# Antibody substitutions against a STAS domain protein

The target is a STAS domain protein from Enterobacteriaceae: MTPQLTWTREADTLVLAGELDQDVLAPLWDARVEAMNGVTRIDLSQISRVDTGGLALLAHLVNQAKKQGNAVSLSGVNDKVYALAQLYNLPEDVLPRM

The starting antibody Fv, with heavy (HC) and light (LC) chains each numbered sequentially: VH: EVQLQQSGPVLVKPGASVKISCKASGYTFTDFNMHWVRQSNGKSLEWIGRINPDSGSTSYKHNFKDKASLTVDKSSSTAYMELHSLTSEDSAVYYCARSDWAYWGQGTTLTVSS VL: QAVVTQESALTTSPGETVTLTCRSSTGAEVMPPAANWVQEKPDHLFTGLIAGDFIRLPGVPARFSGSLIGDKAALTITGAQTEDEAIYFCALLYKKIWVFGGGTKLTVL

Backbone model:
């Protein structure tokens, strides 16, 4: 089955592509320590869909980077991610936006 | 105001099929997946499956993949669950719930009586 | 298969702080990305409280909060009220399926 969430490392940026929803989160969740090592930016410009499971994953990835000694920001935030973050009143220290 | 309104209670004999509806209002129907859950005898909740109302893509708990069929009608913002080959073990209250679990339907009581 | 365990019943009083817990039989690997908490009031009235371990859903009173404590997800009610008497379910995502706990009956006396 072709995965619907992929991630690639470009220097200090973790680039996510595809759908950021509950059905496809497990591989990135399982890899979170390795994927976030040295990451200071998560690029969401290629994310086409997001749900609350995806938002929760992003919050946990930001926290993982903090545990590893890095400040992380989100870039390429589309209207859907922004709208959900506003709907749930998520503070910037949970989801740091650029 | 977000609301999920389900079809009314159903009494059927073993072997029958039924189709339960869940009409959504107060939000953009295609923005959230829809879950289906059942509760038997006031016991724990059992997840049946979910549907992406935009794509029609479905996912089921293994023991329900031959029991339940999930569909949507985007034009009426309505999700459906068809249950097949019913037995008395399927008697329960069935719920639809939005994918964030924030909003649930009022439940549809299914009684399968021999 | 994963089993999700919750206290079967808890009793508290108005104004007290009470914490409900939720643990998976497979340990910490199933808690993330999100534990979700749902309240059932009489006549099958279900309402979501917490998503993503700590995200308070719209309209949920501030006295409800979610957290992780060791290998458990926790729902804390700070300053319990009589209307909080209900059954509380947690739900965990395990291998692409949702697994619900048995529910905690909270009595507020």
């Amino acid at each position: 089955m072709t995965p619907q969430l992929t991630w690639t490392r470009e220097a200090d940026t973790l680039v996510l592509a595809g759908e950021l929803d509950q059905d496809v989160l497990a591989p990135l969740w399982d890899a979170r320590v390795e994927a976030m090592n040295g990451v200071t930016r998560i690029d969401l410009s290629q994310i086409s869909r997001v749900d609350t499971g995806g938002l929760a994953l992003l919050a946990h990835l930001v926290n993982q980077a903090k545990k590893q000694g890095n400040a992380v920001s989100l870039s390429g935030v589309n209207d859907k991610v922004y709208a959900l973050a506003q709907l749930y009143n998520l503070p910037e220290d949970v989801l740091p936006r650029m | 105001e977000v609301q999920l309104q389900q079809s009314g209670p159903v009494l059927v004999k073993p072997g029958a099929s039924v189709k339960i509806s869940c009409k959504a209002s107060g939000y953009t129907f295609t923005d959230f997946n829809m879950h289906w859950v059942r509760q038997s005898n006031g016991k724990s909740l059992e997840w049946i499956g979910r549907i992406n109302p935009d794509s029609g893509s479905t996912s089921y708990k293994h023991n329900f993949k031959d029991k339940a069929s999930l569909t949507v009608d985007k034009s009426s913002s309505t999700a459906y669950m068809e249950l097949h080959s019913l037995t008395s073990e399927d008697s329960a209250v069935y719920y639809c719930a939005r994918s964030d679990w924030a909003y649930w339907g009022q439940g549809t009581t299914l009684t399968v009586s021999s | 298969q994963a089993v999700v365990t919750q206290e079967s019943a808890l009793t508290t009083s108005p104004g007290e702080t009470v914490t409900l817990t939720c643990r998976s039989s497979t340990g910490a690997e199933v808690m993330p990305p999100a534990a979700n908490w749902v309240q059932e009031k009489p006549d099958h009235l279900f309402t979501g409280l917490i998503a993503g371990d700590f995200i308070r859903l719209p309209g949920v009173p501030a006295r409800f909060s979610g957290s992780l404590i060791g290998d458990k997800a926790a729902l804390t009610i700070t300053g319990a009220q009589t209307e909080d008497e209900a059954i509380y379910f947690c739900a965990l995502l395990y291998k692409k399926i949702w697994v619900f706990g048995g529910g905690t009956k909270l009595t507020v006396l």

None of these antibodies was made or assayed, so all structures and binding effects are predictions.

## CDR-L2 and the target's helices

Round 1 tries LC D53E, and predicted affinity is much higher. Both side chains hydrogen-bond to the target's His60, so that bond alone does not explain the gain. Glutamate's extra reach may let the antibody settle differently: LC Pro32 now meets His60, HC Phe32 meets target Asp51, and HC Asp100 switches its hydrogen bond from target Tyr88 to Thr52, although HC Arg50 loses its salt bridge to target Asp23. This design becomes the template for further substitutions.

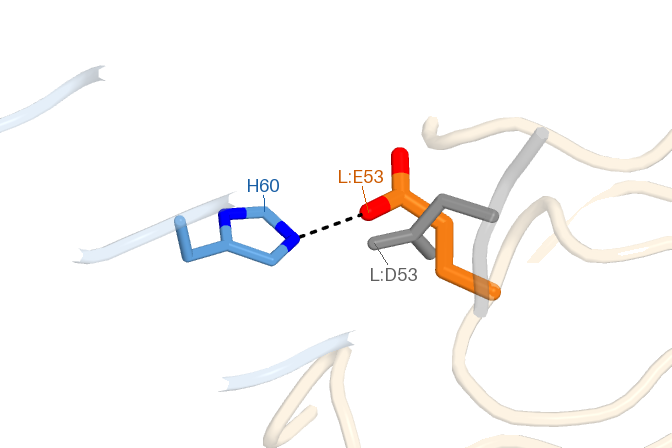
LC D53E beside target His60, with the old side chain gray, the new one orange and target residues blue. Throughout, dashed lines are the polar contacts of just the one model drawn; the discussion ignores those that don't recur across predictions.

In round 2, LC I55F scores far below the template. Isoleucine lies against the target's Thr52, Leu55, Ala56, Tyr88 and Leu90. Phenylalanine keeps these except Tyr88, while HC Asp100 loses its hold on Thr52. The site is largely hydrophobic, but a broad, rigid ring probably fits it poorly.

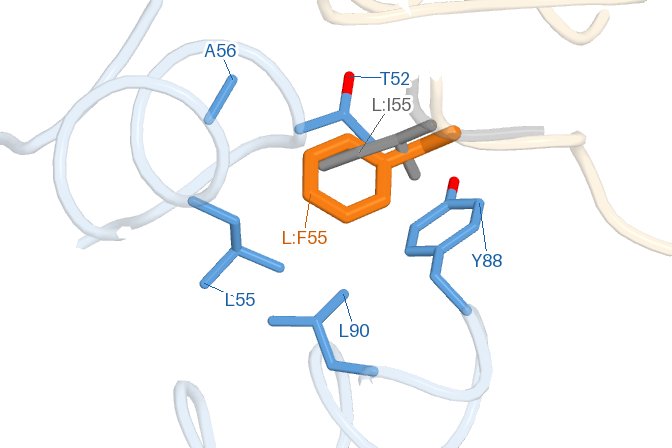
LC I55F with target Thr52, Leu55, Ala56, Tyr88 and Leu90.

Round 3, LC F54V, is expected to give a much weaker binder. The phenylalanine ring covers the target's Ala56, Ala59 and Val94, whereas valine makes no lasting contact. Though also nonpolar, it seems too short to reach this patch.

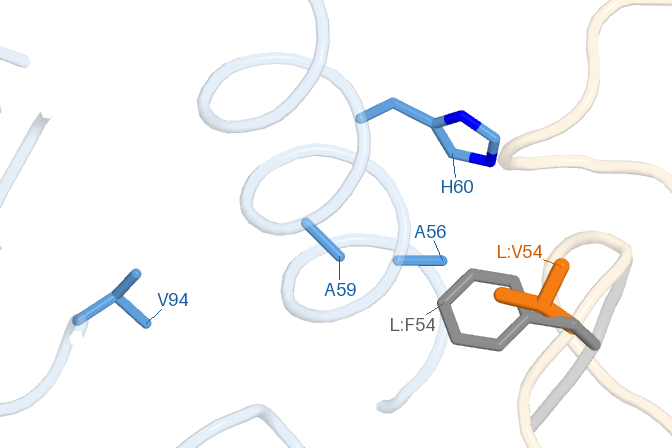
LC F54V with target Ala56, Ala59, His60 and Val94.

## The heavy chain near target Arg49

Round 4 combines HC N33D/S99E, and the pair is predicted to be helpful. In CDR-H1, HC Asn33 hydrogen-bonds to the target's Asp23 and Arg49; aspartate instead forms a salt bridge with Arg49. In CDR-H3, HC Ser99 only grazes target Asp51, while the longer glutamate rests against Asp51 and Thr52 and hydrogen-bonds to Thr52, including its backbone.

The antibody shifts, restoring the bridge from HC Arg50 to Asp23 but breaking the one from HC Asp31 to target Lys80. Both new carboxylates sit near the negative Asp51, a cost the new bonds apparently outweigh. Neither substitution can be credited alone, and both enter the template.

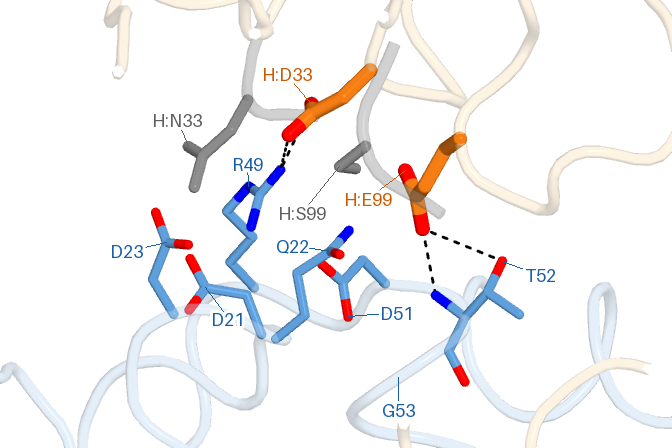
HC N33D/S99E with target Asp21, Gln22, Asp23, Arg49, Asp51, Thr52 and Gly53.

## CDR-L1 near target Trp29

With LC M31N in round 5, predicted affinity is far lower. Methionine's flexible, nonpolar chain spans the target's Leu25, Ala26 and Trp29, but the short, polar asparagine reaches only Ala26. Poorer coverage of this hydrophobic surface is a likely cause, and the bridge from HC Asp33 to Arg49 also disappears.

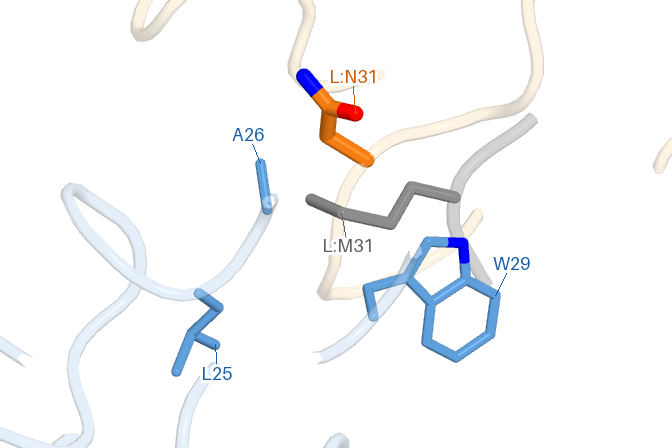
LC M31N with target Leu25, Ala26 and Trp29.

## CDR-H2 and light-chain partners

Round 6 introduces HC R50Y/LC A51G, which scores far below the template. Tyrosine reduces arginine's salt bridge with target Asp23 to a hydrogen bond. At the LC framework position, alanine and glycine alike only brush target Thr52. HC Glu99 gains a bridge to Arg49, evidently not enough to compensate. The lost positive charge is a plausible cause, though glycine could also loosen the backbone.

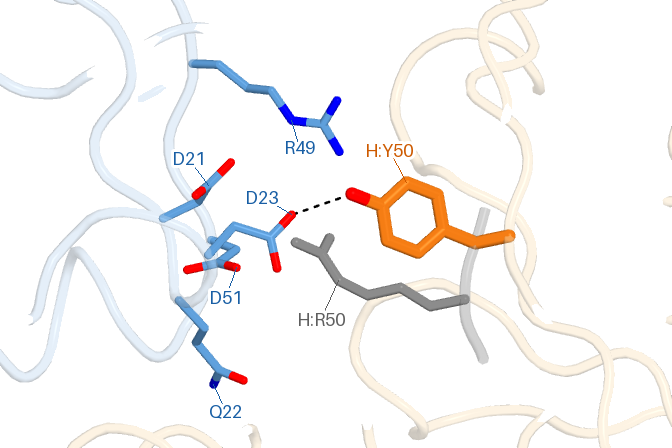
HC R50Y with target Asp21, Gln22, Asp23, Arg49 and Asp51.

The round 7 pair, HC S59Q/LC P58F, is predicted to be very harmful. HC position 59 makes no persistent contact with either side chain. In CDR-L2, LC Pro58 nestles against the target's Leu87 and Tyr88; phenylalanine keeps Leu87 and adds a backbone hydrogen bond to it, but leaves Tyr88. The antibody moves, breaking the bridges to target Arg49 and Asp23 while forming one to Lys80. The bulky ring may drive this, but its effect is not isolated.

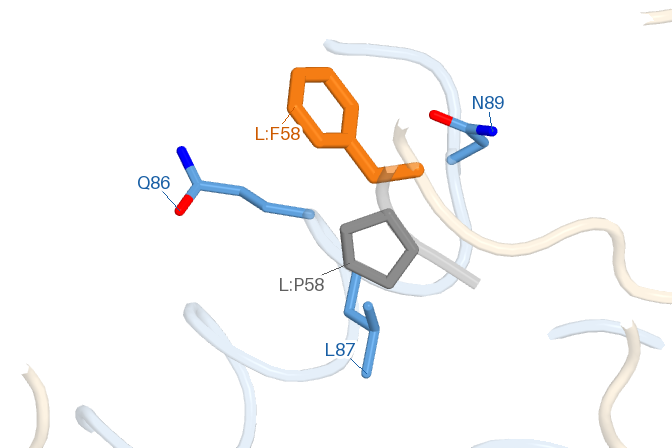
LC P58F with target Gln86, Leu87 and Asn89, the old antibody overlaid on the new pose.

## CDR-L1 between target Trp29 and His60

Round 8 tests LC P33D and yields a much lower predicted affinity. Proline sits among the target's Trp29, Ala56, Leu57 and His60, while aspartate retains just a glancing touch on His60. Burying a charge on this mostly nonpolar surface would mean shedding water with little in return.

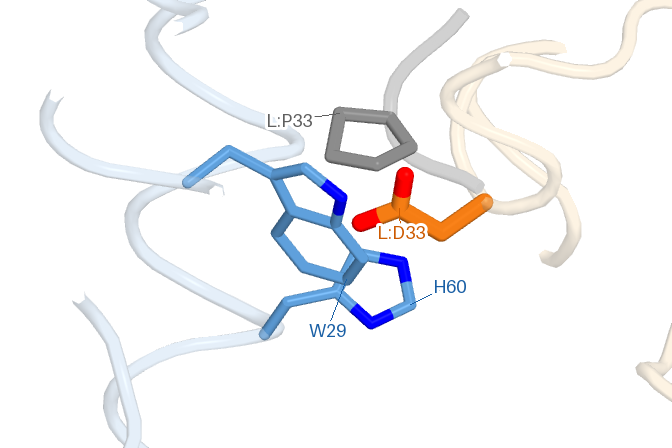
LC P33D with target Trp29 and His60, the old antibody overlaid on the new pose.

## Charged residues of CDR-H3 and CDR-H2

In round 9, HC D100N is expected to make a far weaker binder. Aspartate lies against the target's Thr52 and Tyr88 and hydrogen-bonds to the latter. Asparagine hardly reaches Thr52, loses Tyr88, and comes with a shifted pose. Since the side chains are similar in size, the carboxylate, a stronger hydrogen-bond acceptor, is probably what matters.

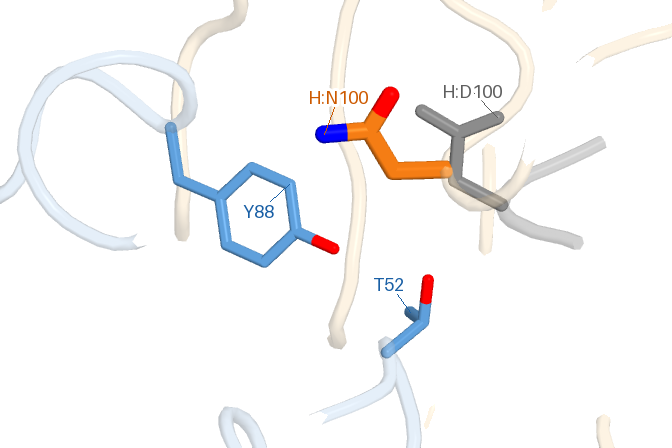
HC D100N with target Thr52 and Tyr88.

HC R50S, in round 10, scores far below the template. The salt bridge to target Asp23 vanishes, and serine finds no stable partner. HC Glu99 also loses its bonds to Thr52, suggesting that the long, positive arginine supports the surrounding polar network.

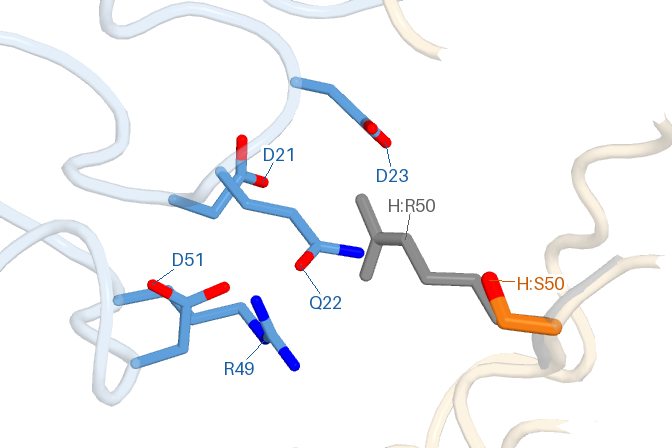
HC R50S with target Asp21, Gln22, Asp23, Arg49 and Asp51.

Round 11 joins HC R50W/D100S, and predicted affinity is much lower. Tryptophan rests on target Asp23 but cannot pair with its charge. Serine gives up the target's Thr52 and Tyr88 for hydrogen bonds to Gln22 and Asp51 as the antibody repositions. The effects cannot be separated, but the result agrees with the earlier removal of each charge.

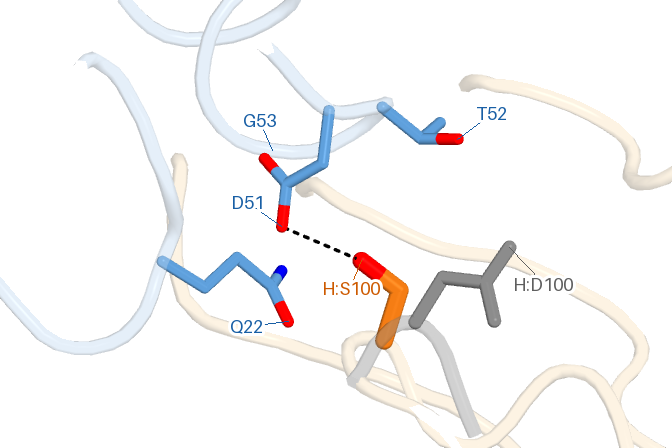
HC D100S with target Gln22, Asp51, Thr52 and Gly53, the old antibody overlaid on the new pose.

## CDR-L1 and CDR-L3

Round 12 brings LC P33F, which is expected to be a stronger binder. Phenylalanine keeps proline's contacts with the target's Trp29, Ala56 and Leu57, and exchanges His60 for Leu25. Elsewhere, HC Arg50 adds a salt bridge to target Asp21, and LC Lys96 meets Asp23. Taken with the aspartate of round 8, this suggests a site that favors nonpolar side chains and has room for a ring. LC Phe33 joins the template.

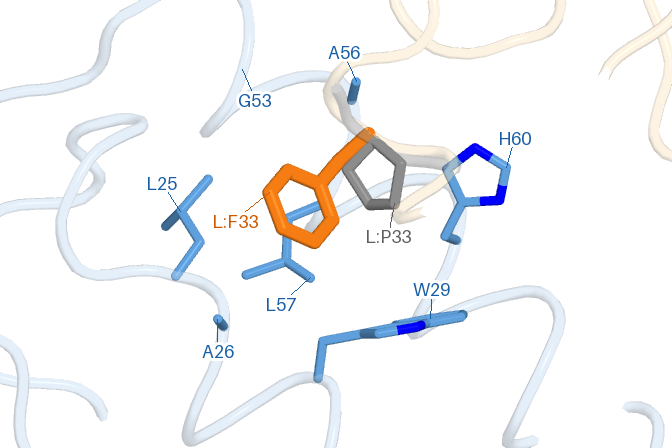
LC P33F with target Leu25, Ala26, Trp29, Gly53, Ala56, Leu57 and His60.

LC V30I/K96R, in round 13, is predicted to be harmless but no improvement. LC Val30 has no consistent contact, and isoleucine merely skims target Trp29. In CDR-L3, arginine lies against target Asp23 as lysine does. Little changes chemically, and the template stays.

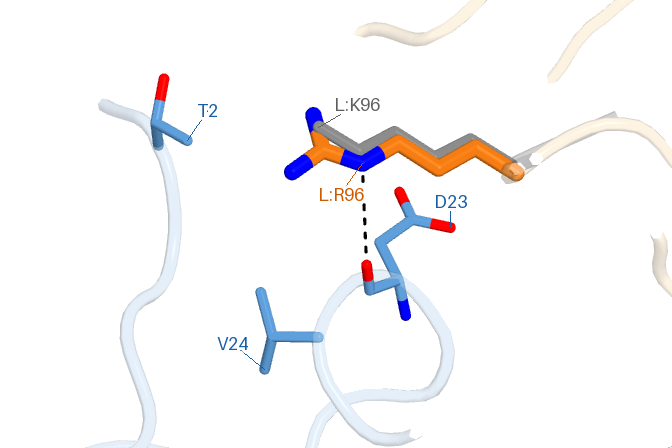
LC K96R with target Thr2, Asp23 and Val24.

In round 14, LC E29A scores below the template. Glutamate forms a salt bridge with the target's Arg32, which the small, neutral alanine cannot reach. That charge pair appears useful, though its loss costs less than the unfavorable substitutions at LC positions 31 and 33.

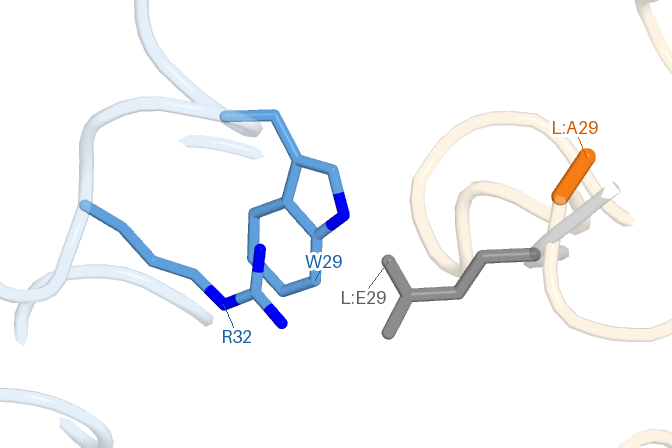
LC E29A with target Trp29 and Arg32.

Round 15 pairs LC K96R/I97V and leaves predicted affinity about the same. Arginine keeps lysine's contact with target Asp23 and adds a hydrogen bond to its backbone, while neither residue at LC position 97 engages the target steadily. The added bond brings no evident benefit, and the pair is not kept.

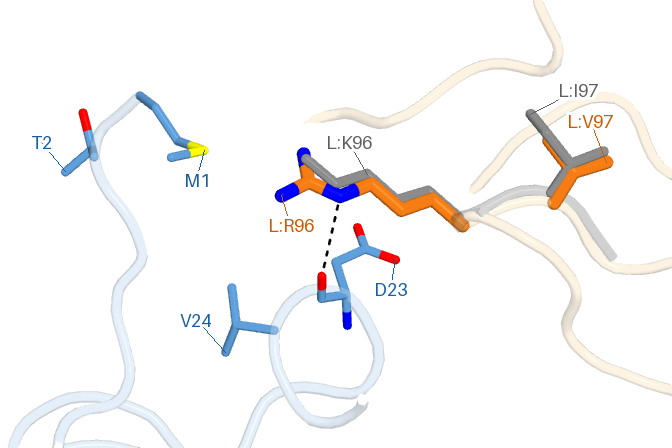
LC K96R/I97V with target Met1, Thr2, Asp23 and Val24.

## The whole interface

The best design is the round 12 template, carrying HC N33D/S99E and LC P33F/D53E. Its interface is modelled with confidence, and it is expected to bind much more strongly than the starting antibody.

Its sequence is: VH: EVQLQQSGPVLVKPGASVKISCKASGYTFTDFDMHWVRQSNGKSLEWIGRINPDSGSTSYKHNFKDKASLTVDKSSSTAYMELHSLTSEDSAVYYCAREDWAYWGQGTTLTVSS VL: QAVVTQESALTTSPGETVTLTCRSSTGAEVMPFAANWVQEKPDHLFTGLIAGEFIRLPGVPARFSGSLIGDKAALTITGAQTEDEAIYFCALLYKKIWVFGGGTKLTVL

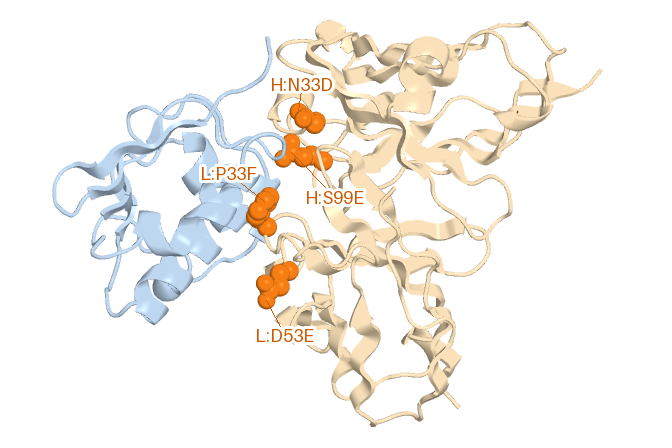
The final complex, with the target pale blue, the antibody pale orange and the substituted side chains as orange spheres.

The predictions favor a light chain that covers the target's helices with well-fitted nonpolar side chains: LC Met31 and Phe33 around Trp29, LC Phe54 over Ala59 and Val94, and LC Ile55 and Pro58 against Tyr88. They also favor glutamate at LC 53, which ends up resting on target His60, and at LC 29, opposite target Arg32.

On the heavy chain, they favor charged residues: HC Arg50 facing the target's Asp21 and Asp23, HC Asp100 bonding to Tyr88, and HC Asp33 and Glu99, tested only together, engaging Arg49 and Thr52.

The changes to avoid, by these predictions, are removing the charges at HC 50, HC 100 or LC 29, placing short polar side chains at LC 31 or 33, and shrinking LC 54. An aromatic ring suits LC 33 and 54, but is disfavored at LC 55 and possibly LC 58.